Mutational analysis of a minibinder against a PTS EIIA type-1 domain

Target, a PTS EIIA type-1 domain-containing protein from Peptostreptococcaceae: MFPIFKKKKKQEVITSCISGKIVPIEKVNDGVFSAKILGEGVGIYPHEEIVLSPCDGEIVSVMQETKHAIGIKTSNNMEILIHVGINTVSMKGLGFDIFVKEGDKVSKGDKLISFSRTLIKDNNLDDVVIMVVTNSDQFENIDFKTDIDEVSNDTIILSLDNK

Starting minibinder, 77 residues: MKKKKKKKIKKLYSFLEKLDKIQEKFKDSNPKAAEIVDILKVLIKTVESSDSSDEELDKFMEKIKEILKPLAEFEKE

Structure prediction before any mutation:
């Protein structure tokens, strides 16, 4: 006798998009990301200047002119915003490069953004890299792992249950 | 479905043009207002590029309203 199975959602595994020091989004202290208005997330104070894809997915948004932010959608419909720095839109793309375009399929570890930490700091801006699940209310038990002090691109920072 | 989404996106971009002018005015004196406009641009780009359902689009519009609350407080000053 074959039981009737409900197809289970694939487990989402999200790694850090950059090597650095991870903090809960509340500790980014910007007043907008930190208030979780956009959803659950983390800040990563980077040790590197290259953002890699934290997951398999599709690029759904690219800031073409300012090159500081990318949106990724996973197969389970999770939308992840990656935003380099605070107020870095004001740099108008200086010191940033984008390596993908909207509609691109990406795998974990694919290169997305490069940025100059020196230029961000020279502009008196914070270079924290923000990762936010912008549709957090569609998922249960989003619990980013921020009790680890240091992360790399291989560090799993979110695993969602199959519930 | 696509027509309803296009209408809402058009309204958002029209609103963003107003916000861009406000943001340039307050760029040095109100960095938080500039950050809010930054975030709104990214969110609208994401919705424009995705195949969102009507329910997802409605939730997005509510999120926009929440993001705009702090900006309205800056205008009171």
């Amino acid at each position: 006798m074959f039981p009737i199975f409900k197809k289970k959602k694939k487990q989402e595994v999200i790694t850090s998009c950059i090597s650095g020091k991870i903090v809960p989004i509340e500790k980014v202290n910007d007043g907008v990301f930190s208030a979780k208005i956009l959803g659950e997330g983390v800040g990563i104070y980077p040790h590197e200047e290259i953002v890699l894809s934290p997951c398999d997915g599709e690029i759904v948004s690219v800031m073409q002119e300012t090159k500081h932010a990318i949106g990724i959608k996973t197969s389970n419909n999770m939308e992840i915003l990656i935003h380099v720095g605070i107020n870095t839109v004001s740099m108008k793309g200086l010191g940033f490069d984008i390596f993908v375009k909207e509609g691109d399929k990406v795998s974990k570890g694919d290169k997305l953004i490069s940025f100059s930490r020196t230029l961000i700091k020279d502009n008196n801006l914070d270079d924290v890299v923000i990762m936010v699940v912008t549709n957090s209310d569609q998922f249960e038990n989003i619990d980013f792992k921020t009790d680890i002090d240091e992360v790399s691109n291989d560090t799993i920072i979110l695993s969602l249950d199959n519930k | 479905m696509k027509k309803k989404k296009k209408k809402k996106i058009k309204k958002l971009y029209s609103f963003l043009e107003k916000l861009d002018k406000i943001q340039e005015k307050f760029k040095d004196s109100n960095p938080k207002a500039a950050e809010i406009v930054d975030i709104l641009k990214v969110l609208i780009k994401t919705v424009e590029s995705s195949d969102s359902s009507d329910e997802e689009l409605d939730k997005f519009m509510e999120k926009i309203k929440e993001i705009l609350k702090p900006l309205a407080e800056f205008e009171k000053e």

The site comprised a hydrophobic surface (target V32, F33, I37, L38, M63 and L81) with polar residues nearby, including target H68 and H83 and the acidic D30, E79, E102 and D137. Binder helix 2 made most of the starting contacts, supported by helix 3. All structures were computer models, and effects on binding were predicted from them rather than measured. Each trial mutated the best binder so far, termed the parent.

1. P31H, K32Q, K63L and P70M together scored below the starting design. In the parent, K32 had rested against target G31 and V32, and K63 had hydrogen-bonded to the backbone of target L38 and T134. A leucine side chain cannot make those bonds, but the variant could not be placed reliably, leaving the cause uncertain.

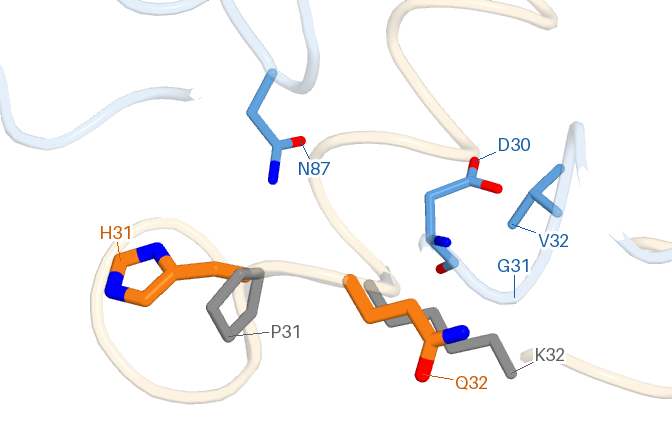
K32Q and P31H overlaid on the parent's pose near target D30, G31, V32 and N87, with old side chains gray, new ones orange and target residues blue. Dashes in these pictures mark polar contacts in a single prediction; the discussion ignores those that don't recur across predictions.

2. L43I with K63P was predicted to diminish binding. No dependable pose emerged. Proline would remove the hydrogen bonds of binder K63 and might distort helix 3, while isoleucine might fit differently against target L38 and T134.

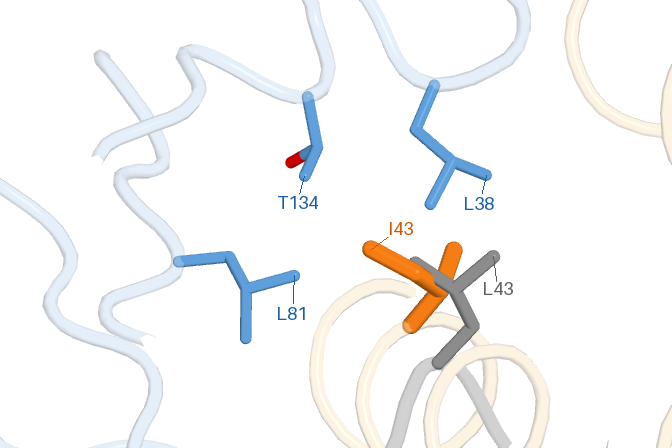
L43I beside target L38, L81 and T134.

3. For K32T, L43F, K45N and P70M, the predicted effect was negative. Asparagine could not preserve the salt bridge between binder K45 and target E102, although the uncertain binding geometry prevented assigning the loss to any one mutation.

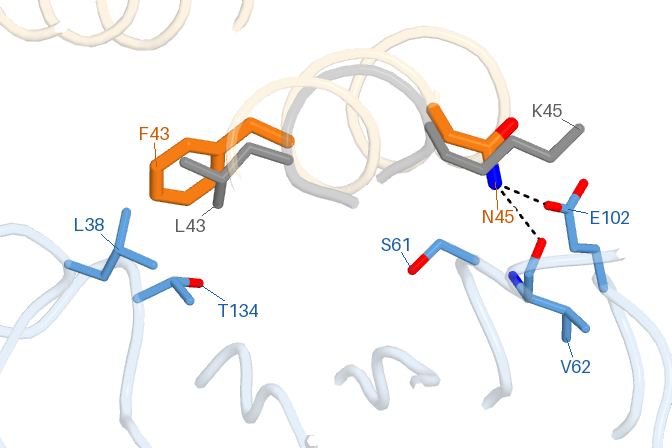
K45N and L43F with target L38, S61, E102 and T134.

4. L43F with F60H scored far above the parent. Binder F43 kept the leucine's contacts with target L38 and T134. Position 60, previously without a stable contact, now hydrogen-bonded to target E79 and lay against target N135, and binder S52 also bonded to that glutamate. A polar ring plausibly suited this acidic edge, but neither mutation was tested alone. Both were carried forward.

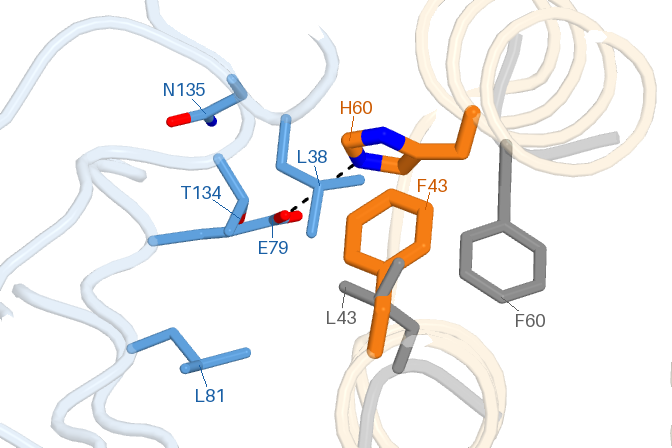
L43F and F60H among target L38, E79, T134 and N135.

5. With K45R and E56H, predicted affinity decreased. Although still positive, binder R45 lost the salt bridge to target E102 and only grazed the surface. Binder H56 exchanged hydrogen bonds to target N77 and N135 for bonding to target Q138. These losses may have outweighed relief of the repulsion from target E79.

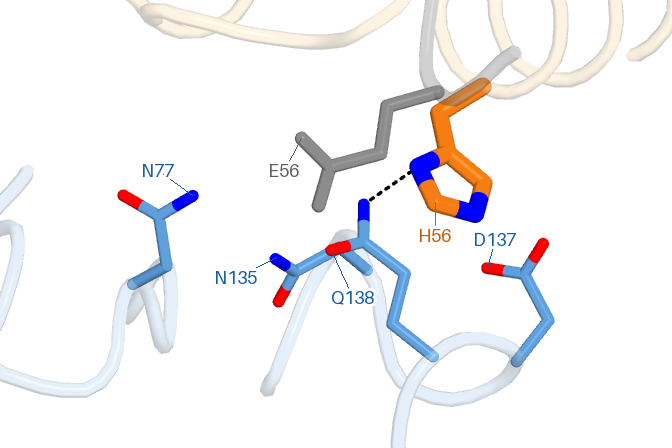
E56H near target N77, N135, D137 and Q138.

6. K32T and K63Y were predicted to diminish binding sharply, and the modelled complex was unreliable. Binder K32 had no persistent contact in this parent, whereas K63 touched target L38 and bonded to the backbone of target T134, making the bulky tyrosine the likelier cause.

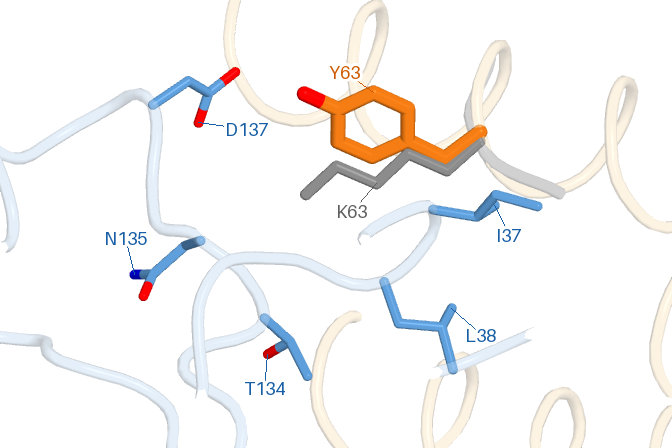
K63Y with target I37, L38 and T134.

7. The reversion F43L, combined with E56R, scored below the parent. Binder R56 formed a salt bridge with target E79 but gave up hydrogen bonds to target N77 and N135, and binder L43 lacked the contact with target T134. Matching the charges apparently did not compensate.

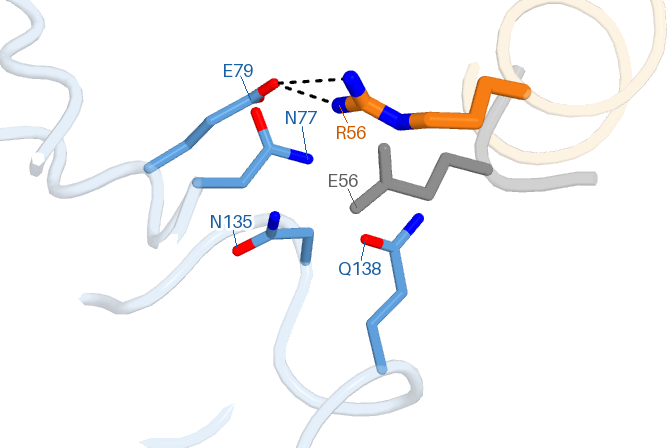
E56R among target N77, E79, N135 and Q138.

8. K32H, K45E, S49M and E56R had a strongly negative predicted effect. The new contacts could not be established. In the parent's arrangement, binder E45 would face target E102, potentially turning a salt bridge into repulsion.

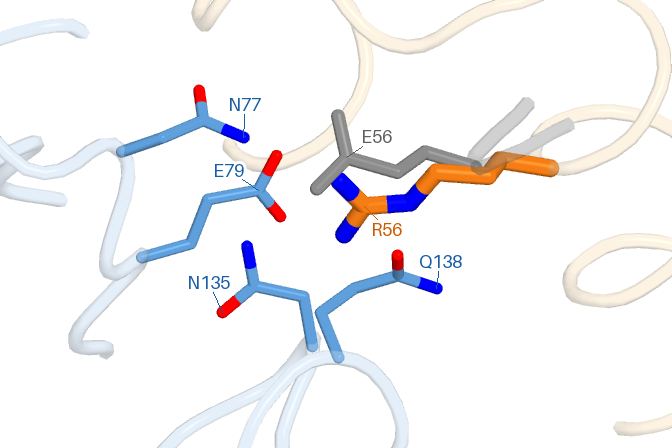
E56R overlaid on the parent's pose near target N77, E79, N135 and Q138.

9. After F43M, K45E, S50D and K59E, predicted affinity decreased greatly. The parent's K45 and K59 had paired with target E102 and D137, and its S50 lay near target E79. Placing carboxylates beside these acidic residues was probably unfavorable, though no trustworthy pose was available to confirm it.

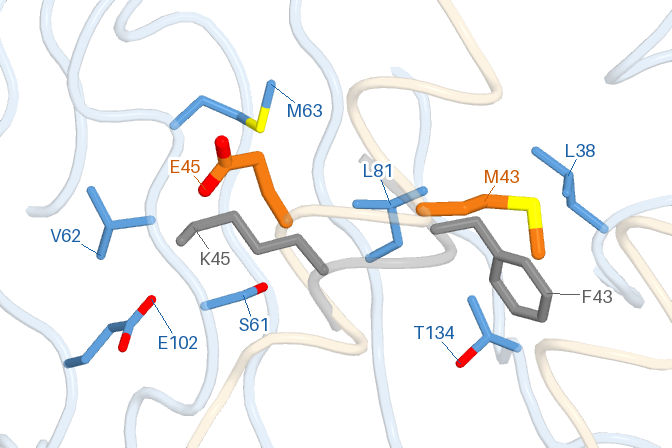
K45E and F43M with target L38, S61, E102 and T134.

10. E35Y and I39V were predicted to boost binding. Binder E35 had sat near the like-charged target D30; tyrosine instead hydrogen-bonded to it and packed against target D30, V32, I86 and N87. Binder V39 retained contact with target V32 and F33. Replacing repulsion with bonding and packing probably explained the gain, which came despite loss of the salt bridge from binder K45. Both mutations were kept.

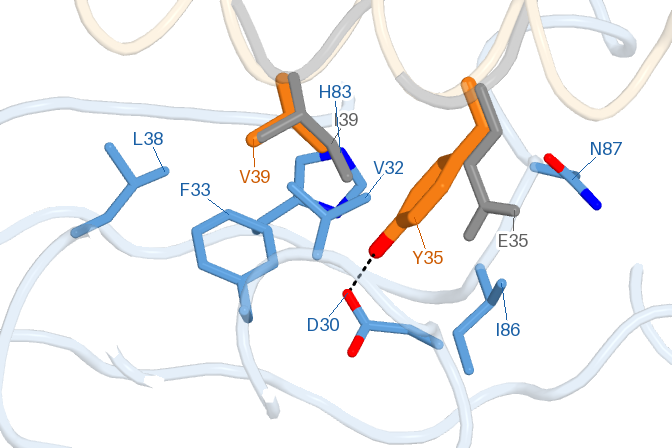
E35Y and I39V against target D30, V32, F33, I86 and N87.

11. The combination of D38E, F43M, K59Y and H60N scored far below the parent. Its placement was unresolved. Several interactions were put at risk together: the hydrogen bonds from binder D38 to target H68 and H83, the salt bridge from binder K59 to target D137, and the bond from binder H60 to target E79.

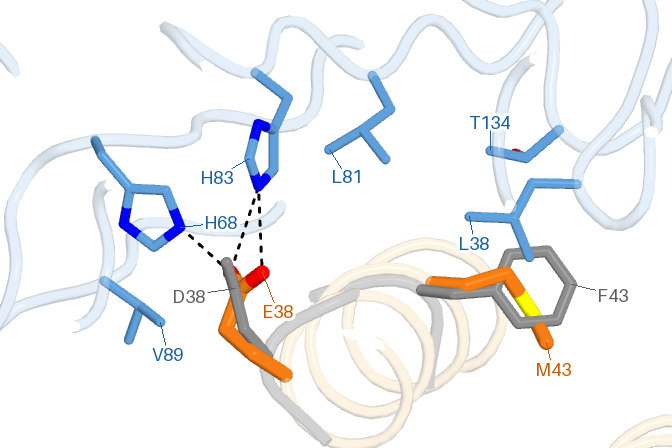
D38E and F43M near target L38, H68, H83 and T134.

12. S50L with E66Q left predicted affinity essentially unchanged. Binder L50 added packing against target V60 but lost a backbone hydrogen bond to target K73, while binder Q66 still touched target I37. Gains and losses may have balanced, and the parent was retained.

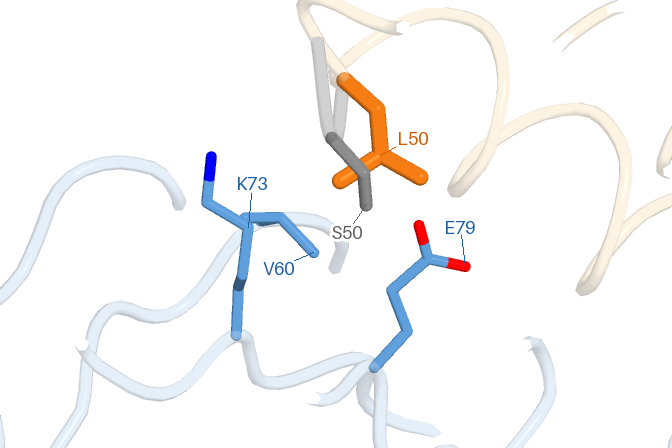
S50L beside target V60, K73 and E79.

13. For D28P, F43L, S49E and D51L, the predicted effect was strongly negative. Binder E49 lost the serine's hydrogen bond to the backbone of target V60 and brought negative charge close to target E102, a plausible penalty. Binder L43 still contacted target L38 and T134, and loop positions 28 and 51 lost only marginal contacts, although effects on the fold could not be excluded.

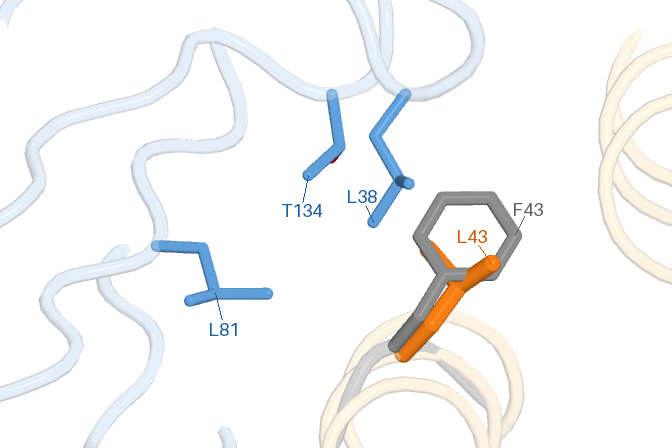
F43L with target L38, L81 and T134.

14. Y35F, D38N, E56T and I67V were predicted to diminish binding. Binder F35 packed more widely but lacked the hydroxyl for bonding to target D30. Binder N38 kept contact with target V89 while losing the hydrogen bonds to target H68 and H83. These polar losses offered a likely explanation, although binder T56 also changed partners and binder K59 lost its salt bridge.

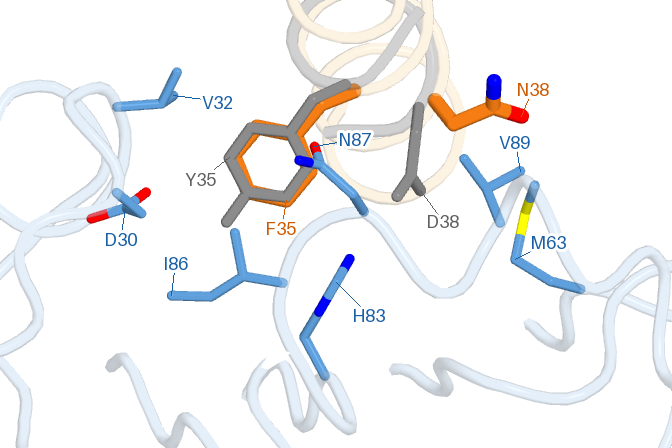
Y35F and D38N among target D30, V32, H83, N87 and V89.

15. With Q23Y, P31S, S49K and S50L, predicted affinity increased. Binder K49 traded the bond to the backbone of target V60 for a salt bridge with target E102, and binder L50 lay against target V60 and E79. Binder Y23 and S31 made only glancing contacts. Because S50L had been part of a neutral pair in trial 12, the new charge pairing seemed the likeliest contributor, though it was not isolated. This variant became the parent.

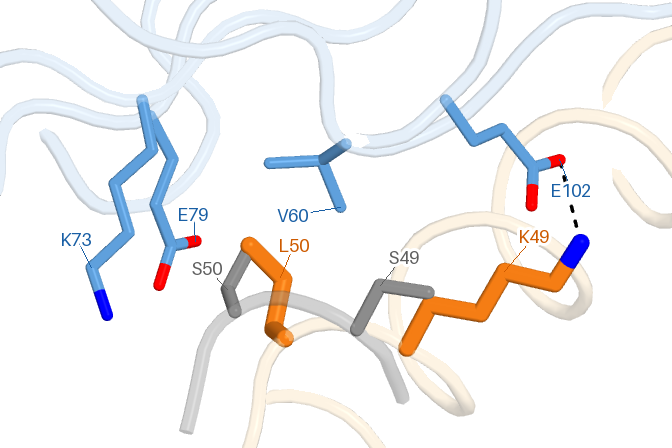
S50L and S49K near target V60, K73, E79 and E102.

16. F15L, V42A, T46F and I67L together scored above the parent. Binder T46 had touched only target S61, with which it formed a hydrogen bond; phenylalanine spread across target V60, S61, G71, I72, E79, I80, L81 and T134. The smaller binder A42 withdrew from target A69 and L81, possibly making room for the ring. Binder L67 kept the isoleucine's partners, and L15 made no lasting contact. Broader packing probably drove the gain, and all four mutations were carried forward.

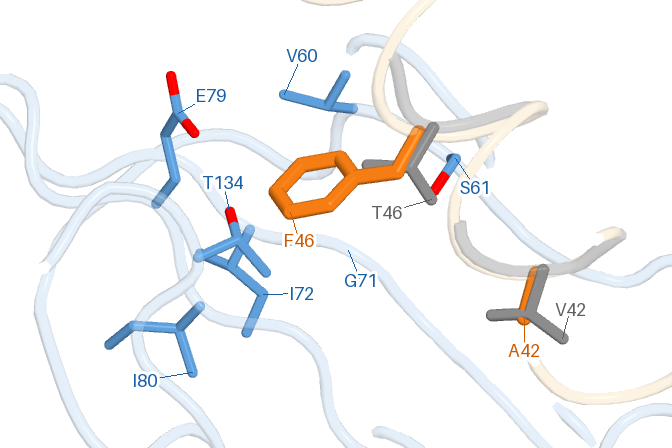
T46F and V42A with target V60, S61, G71, I72, E79, I80 and T134.

17. K21R with K45N scored about level with the parent. Binder position 21 made no sustained contact either way. Binder N45 stayed against target M63 and added a hydrogen bond to the backbone of target V62. With binder K49 now pairing with target E102, the charge at position 45 appeared dispensable. Neither mutation was adopted.

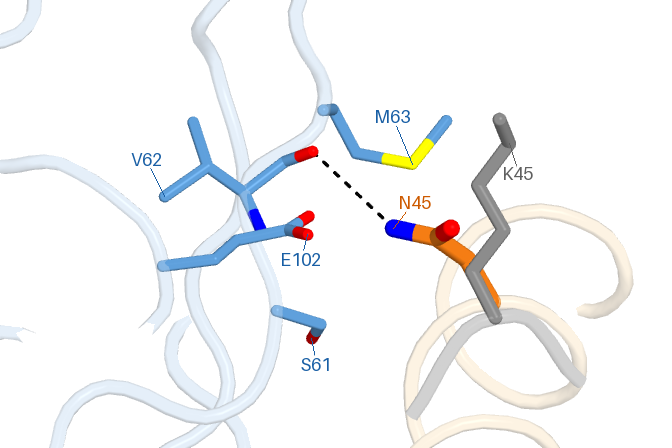
K45N beside target S61, V62, M63 and E102.

The best design came from trial 16 and scored far above the start, with a confidently modelled interface. It carried F15L, Q23Y, P31S, E35Y, I39V, V42A, L43F, T46F, S49K, S50L, F60H and I67L.

Final sequence: MKKKKKKKIKKLYSLLEKLDKIYEKFKDSNSKAAYIVDVLKAFIKFVEKLDSSDEELDKHMEKIKELLKPLAEFEKE

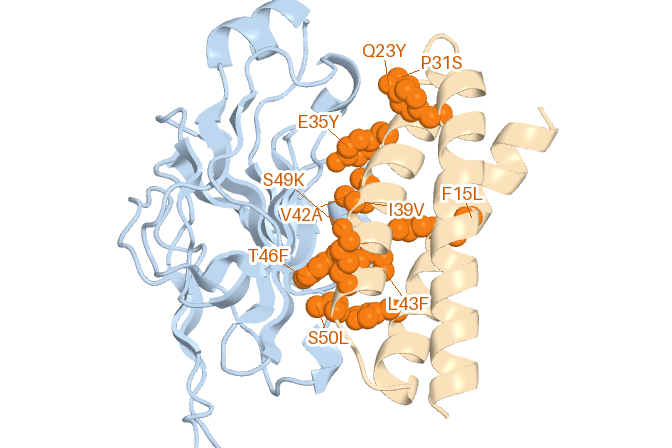
The final complex, with the target pale blue, the binder pale orange and side chains that differ from the start shown as orange spheres.

Overall, the predictions favored aromatic packing along binder helix 2, although mutations were always combined and individual roles remained inferences. Binder Y35 supplied a ring and a hydroxyl beside target D30, F43 covered target L38 and T134, and F46 lay across the target's strands next to a small residue at binder position 42. Aliphatic side chains at binder positions 39, 50 and 67 completed the packing. The favored polar pairings were binder D38 with target H68 and H83, binder H60 with target E79, binder K49 and K59 with target E102 and D137, and binder K63 with the backbone of target T134. The predictions argued against replacing binder D38, F43 or K63, and against acidic side chains facing the target's carboxylates, particularly at binder positions 35, 45, 49, 50 and 59.